User: The target is NsrR, an HTH-type transcriptional regulator from Alicyclobacillus.

Target sequence: MNLTLFTDYALRVLIYTANQPAGKLVQVDEIARVYGISRNHLTKAVHRLGQVGYLETVRGRGGGMRLAMPPNDIRIGDVVRDGRRLRRSGVLCER

Starting binder: DEEEEEEEDMKEILKLLADFFEEQIKKAKSKRKRRRIKRLERKFIDKMYRVLSKGDPTLSDIMKIYAEAIYEVTKVMRQ

Computed backbone of the complex, before any changes:
Amino acid sequence: MNLTLFTDYALRVLIYTANQPAGKLVQVDEIARVYGISRNHLTKAVHRLGQVGYLETVRGRGGGMRLAMPPNDIRIGDVVRDGRRLRRSGVLCER
Amino acid sequence: DEEEEEEEDMKEILKLLADFFEEQIKKAKSKRKRRRIKRLERKFIDKMYRVLSKGDPTLSDIMKIYAEAIYEVTKVMRQ
């Protein structure tokens, strides 16, 4: 997977999701349609963002995704470099 | 070092916005639409650059500019 391409998709997902009305769960299909992105690539980005703690996903009918943390807490440098997102949330910084 | 990393972060964000506009220019069917989208690109790249110049940007800093850019381009494309 090309890191630059992943970063692009990750940022687009975060930006779109952050701009939705409070409480709205976002569907992957919405984002794919808006940006004209392959659903497969977008799904990989969404999965990774969930793993690192930027997104929260809700399964089932009426489900979707939303930010797991406030936009003010999501530093773009961390998203780009993929390594800084866990400093506040985990013991990884304290070894 | 950190200043160099911050400059690289800013370049990536600006590139993302520019790529969005270039994708829309490629889709535009008329020279008039392409010119209008190019004007929007210059406008929103300048806006984004000013916001990013504060350093260490967050999602909150960039999200509204992107939303406005998408909205304005969508209006041009639907005409």

Everything said here about structure and binding comes from computation, not measurement.

The first design combines E5K and S60L. The binder's E5 grazes target R81, while S60, in helix 3, lies against target P71 and N72 and hydrogen-bonds to both. Is the binder predicted to become less sticky?

Model: No, about equally sticky, so the starting binder remains the baseline. K5 still only brushes R81. L60 keeps the backbone bond to P71 but loses the bond to N72, which binder T58 picks up, perhaps compensating.

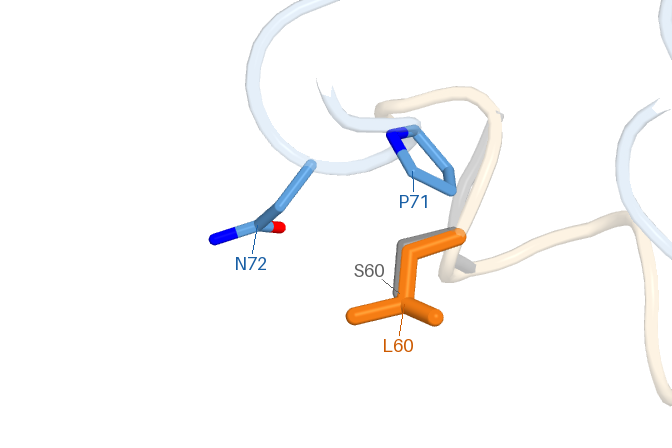
S60L beside target P71 and N72, with the old side chain gray, the new one orange and target residues blue. Throughout, dashed lines are the polar contacts of just the one model drawn; the text counts only contacts that most of the models share.

User: Next are L16N and I62N. L16, in helix 1, rests against target D8, L11 and R12, and I62, in helix 3, against I15 and I76. Is predicted binding better or worse than the baseline's?

Model: Far worse, with no reliable binding arrangement. Polar asparagines probably cover these largely hydrophobic surfaces poorly, though neither edit can be blamed individually.

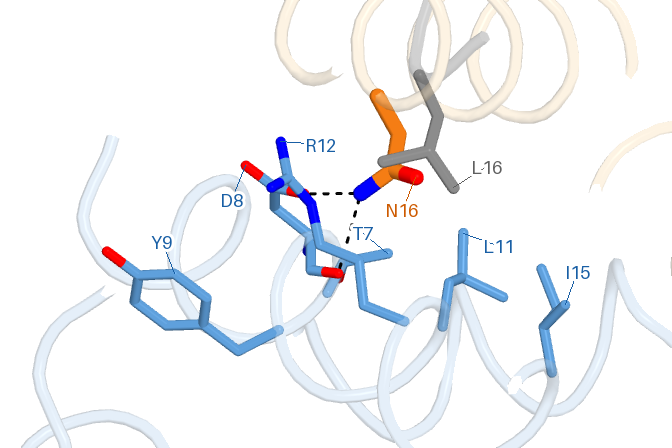
L16N among target residues including D8, L11, R12 and I15.

User: Take E5D with F20R. Both old residues make only glancing contact, E5 with target R81 and F20 with R12. Which way does predicted binding move?

Model: It stays roughly flat, and neither edit is kept. D5 forms a salt bridge with target R88 and a backbone hydrogen bond with R84, while R20 skims V34. These contacts seem peripheral.

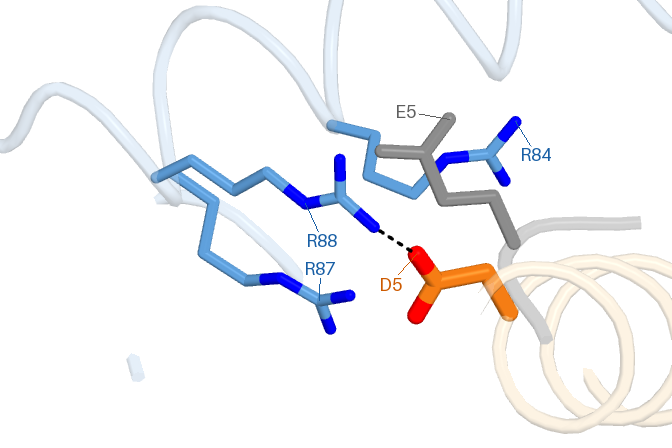
E5D near target R84, R87 and R88, with the old binder laid onto the new pose.

User: Consider M63P and K64F in helix 3. M63 touches target A18, N19 and P71, with a backbone hydrogen bond to N19; K64 has no lasting contact. Would you expect a stronger or weaker binder?

Model: Much weaker, and the prediction settles on no convincing complex. Proline lacks the amide hydrogen a helix needs and may distort this one, although K64F could contribute.

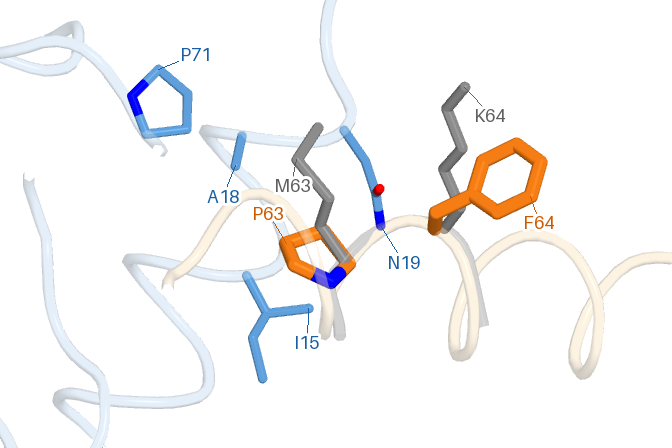
M63P and K64F near target I15, A18, N19 and P71.

User: Now I62V and M63A. I62 sits against target I15 and I76, and M63 against A18, N19 and P71. Does the modelled binder lose stickiness?

Model: No, it is predicted to be stickier, and this becomes the baseline. V62 still reaches I15 and I76, while A63 retains only the backbone bond to N19. Binder D56 also settles against target R75. Smaller side chains may let helix 3 seat more comfortably, but the credit belongs to the pair.

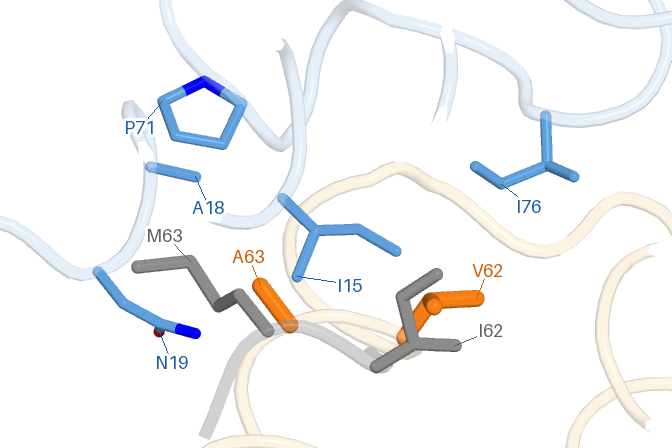
M63A and I62V with target I15, A18, N19, P71 and I76.

User: In A63V, the alanine being replaced has just that backbone bond to target N19. Is computed binding better or worse?

Model: Far worse, so alanine stays. V63 touches target I15 and A18, but the N19 bond disappears. Since the longer methionine could keep that bond, the likely problem is shape: valine branches right beside the backbone, which suits helices and tight spaces poorly.

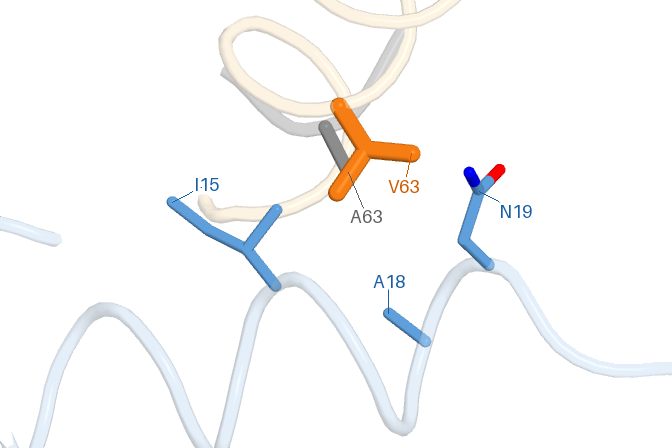
A63V beside target I15, A18 and N19.

User: Next come L59F and V62S. L59, in helix 3, nestles among target L14, I15, A18, L67, P71, I74 and I76, with backbone bonds to P71 and I74. V62 meets I15 and I76. Where does predicted binding go?

Model: Sharply downward, with no trustworthy pose. Phenylalanine may overfill the pocket, and serine would remove hydrophobic cover beside it. This design cannot separate those effects.

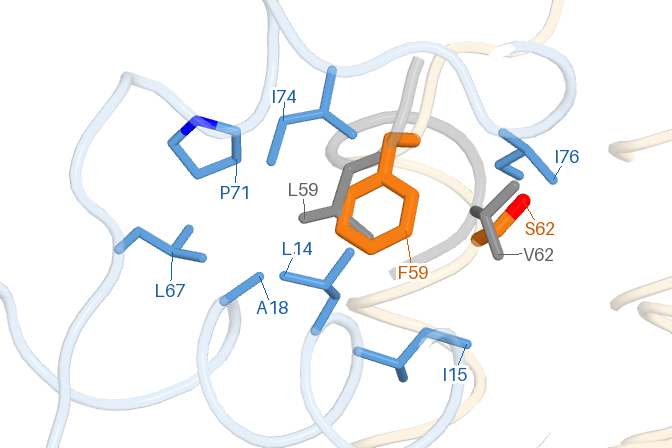
L59F and V62S with target L14, I15, A18, L67, P71, I74 and I76.

User: What about E5D alone? In the current baseline, E5 has a salt bridge with target R81 and a backbone hydrogen bond to R84. Is the predicted binder stronger or weaker?

Model: Neither; it is comparable, and E5 stays. The shorter aspartate keeps the R84 bond and gives up the salt bridge, suggesting that this charge pair contributes little.

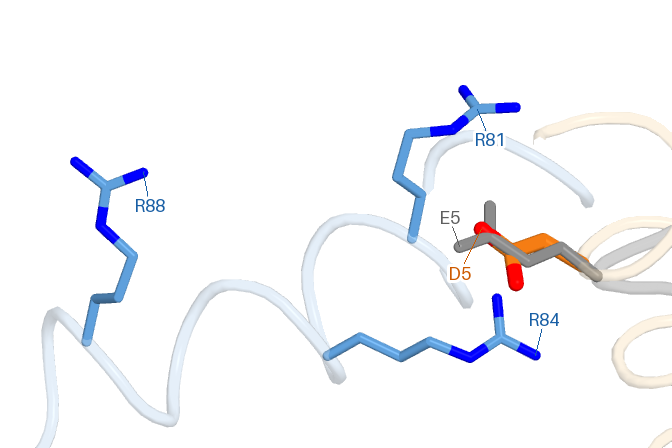
E5D near target R81, R84 and R88.

User: A63E replaces the alanine whose backbone bonds to target N19. Is the binder expected to be less sticky?

Model: Yes, less sticky, so the edit is dropped. E63 lies against target A18 and N19 without that bond, and binder I13 gains contact with target L11. Losing the bond and placing a charge against nonpolar A18 plausibly outweigh the added contact.

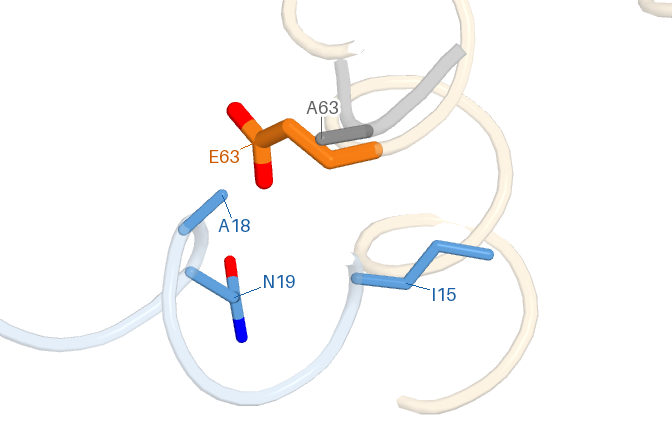
A63E beside target I15, A18 and N19.

User: Try D19N with S60Q. The binder's D19, in helix 1, sits near the like-charged target D8, and S60 hydrogen-bonds to P71 and N72. Does the prediction come out better or worse?

Model: Neither; binding looks about equal, and the baseline stands. The binder's new N19 has no persistent contact, while Q60 preserves serine's interactions. Contact with target I76 shifts from binder L59 to P57. Removing the apparent repulsion brings no evident benefit in this combination.

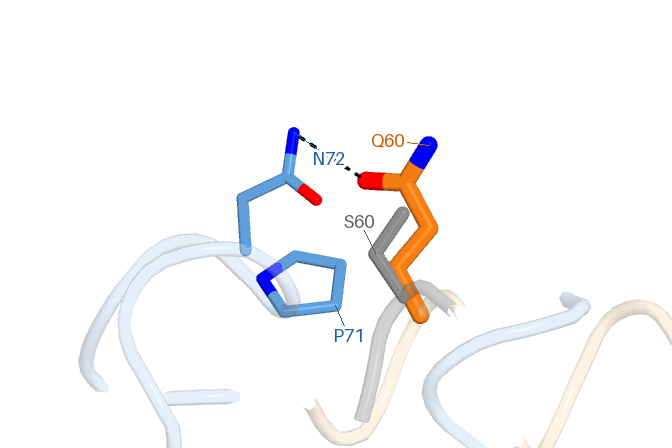
S60Q beside target P71 and N72.

User: Y66H changes a helix 3 tyrosine that leans on target I15. In which direction does computed binding move?

Model: Upward, and H66 joins the baseline. Histidine leans on I15 too, so the contacts do not explain the gain. Its smaller ring may simply fit more easily.

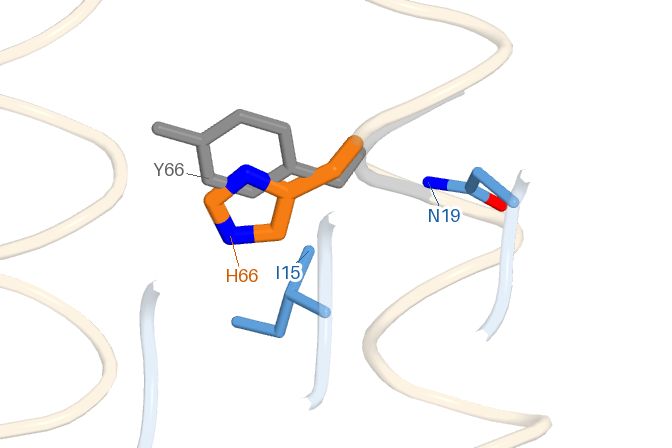
Y66H near target I15 and N19.

User: Now L59F alone. The leucine fills the pocket running from target L14, I15 and A18 to L67, P71, I74 and I76, and bonds to the backbone of P71 and I74. Should we expect a stronger or weaker binder?

Model: Much weaker, so leucine stays. F59 loses L67, P71 and both backbone bonds. The preceding binder loop loosens too: P57 loses its backbone bond to target I76, D56 its packing against R75, and T58 its contact with N72. Binder F20, A63 and A67 gain contacts with target Y35, I15 and N19, respectively. The ring probably cannot sit as leucine does and shifts the binder.

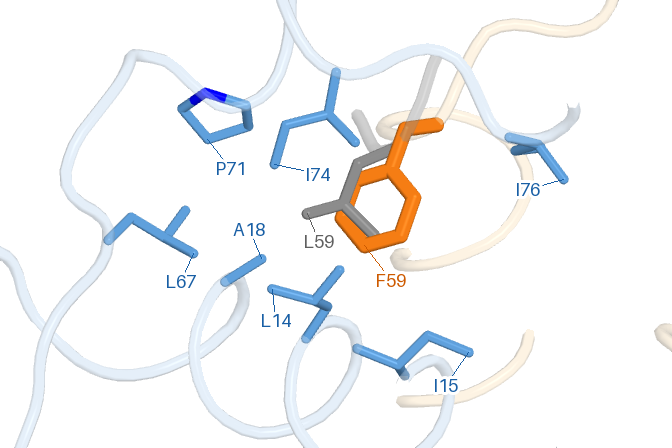
L59F among target L14, I15, A18, L67, P71, I74 and I76.

User: Take D56Y with L59K. D56, in the loop, rests against target R75 and forms a salt bridge with it; L59 occupies the hydrophobic pocket. Does predicted stickiness fall?

Model: Yes, greatly, and no dependable complex emerges. Burying lysine's charge among nonpolar residues is the likeliest cause, though D56Y also removes the charge that pairs with R75.

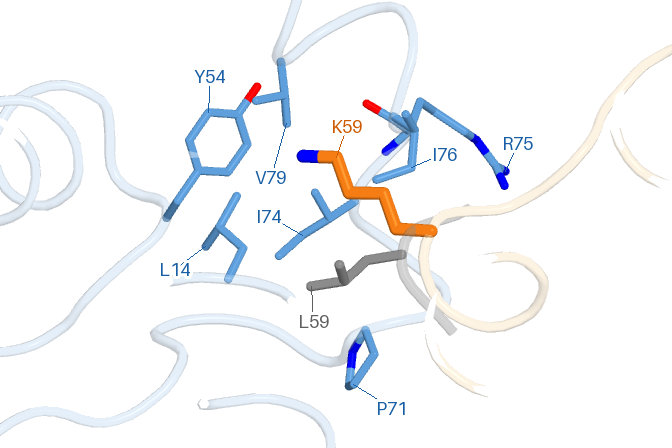
L59K near target residues including L14, P71, I74 and I76, with the variant laid onto the earlier design's pose.

User: Next are P57A and A67R. P57 makes a backbone bond to target I76, and the binder's A67, in helix 3, only brushes target N19. Is modelled binding better or worse than the baseline's?

Model: Better, and both edits carry forward. A57 keeps the I76 bond, while R67 lies along N19 and hydrogen-bonds to it. This comes despite D56 losing its interactions with R75 and L59 its backbone bond to P71. Arginine's reach or a more flexible loop could be responsible; neither edit is isolated.

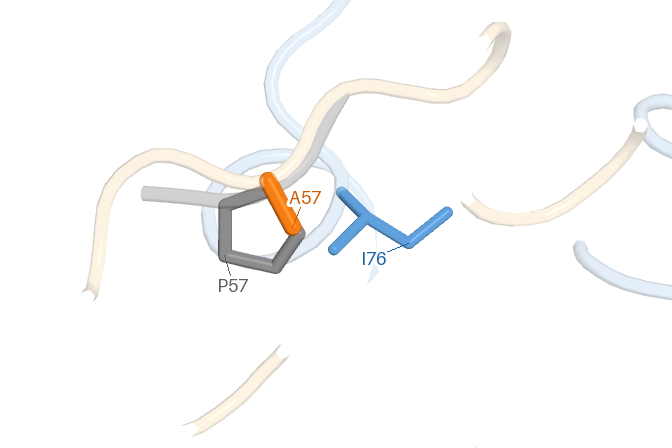
P57A beside target I76.

User: Consider L16M with S60K. L16 now contacts target L11 and R12, while S60 lies against P71 and N72, bonding to both. Which way does predicted binding go?

Model: Steeply downward, so the pair is dropped. M16 keeps leucine's partners and adds target I15. K60 loses the N72 bond, which binder T58 takes up. These modest changes do not account for so large a fall.

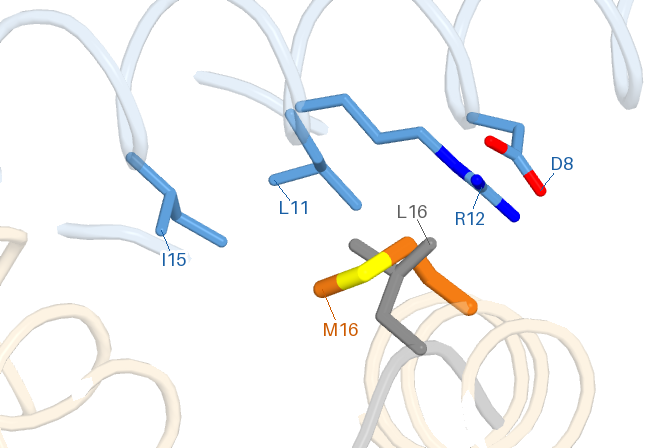
L16M with target D8, L11, R12 and I15.

User: And S60K alone, replacing the serine bonded to target P71 and N72? Would you expect a stronger or weaker binder?

Model: Neither; it is comparable, and S60 stays. K60 keeps the backbone bond to P71, T58 again bonds to N72, and L59 regains its bond to P71. This position seems to work mainly through its backbone, which points to L16M as the cause of the preceding fall.

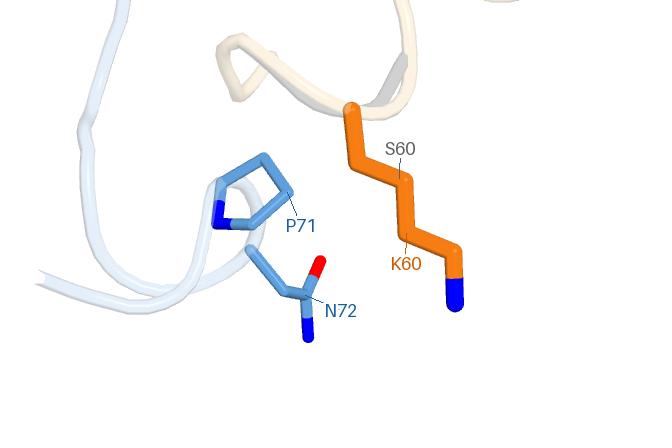
S60K beside target P71 and N72.

User: Then take L16M alone, replacing the leucine against target L11 and R12. Is the binder predicted to be less sticky?

Model: Yes, far less, so L16 stays. M16 again reaches target I15, and binder L59 gains I76 while binder I13 loses V80. The longer, more flexible methionine may nudge helix 1 out of place, though the contacts explain the size of the loss poorly.

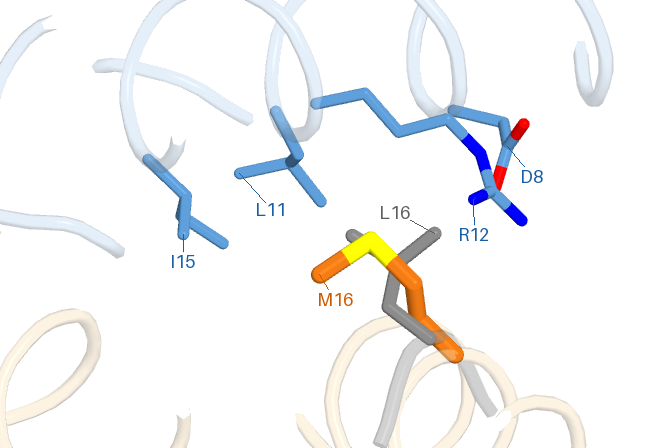
L16M beside target D8, L11, R12 and I15.

User: Which design is best overall, and what does this target want?

Model: The best carries P57A, I62V, M63A, Y66H and A67R. It is predicted to bind far better than the start, with a confidently modelled interface.

Final binder: DEEEEEEEDMKEILKLLADFFEEQIKKAKSKRKRRRIKRLERKFIDKMYRVLSKGDATLSDVAKIHREAIYEVTKVMRQ

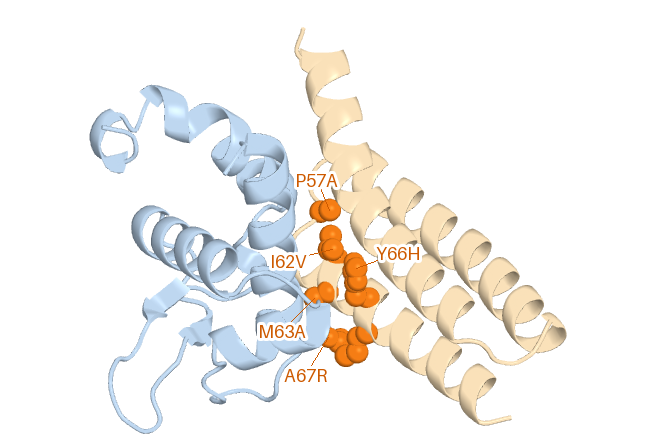
The final complex, with the target pale blue, the binder pale orange and side chains that differ from the start as orange spheres.

The predictions favor leucine at binder position 59, in the pocket lined by target L14, I15, A18, L67, P71 and I74, and leucine at 16, against L11 and R12. Binder V62 and I13 extend the hydrophobic cover over target I76, and backbone bonds from binder 57, 59 and 60 hold the target's stretch from P71 to I76.

Along helix 3, they favor a compact hydrophobic residue at 62, alanine at 63, histidine over tyrosine at 66, and, together with A57, an arginine at 67 that reaches target N19. Positions 5 and 60 tolerate varied side chains.

They disfavor phenylalanine at 59, methionine at 16, and valine or glutamate at 63. Polar residues at 16, 59 or 62 and proline at 63 also look risky, though these appear only in paired edits. Overall, the predictions favor a close fit over added bulk or extra contacts.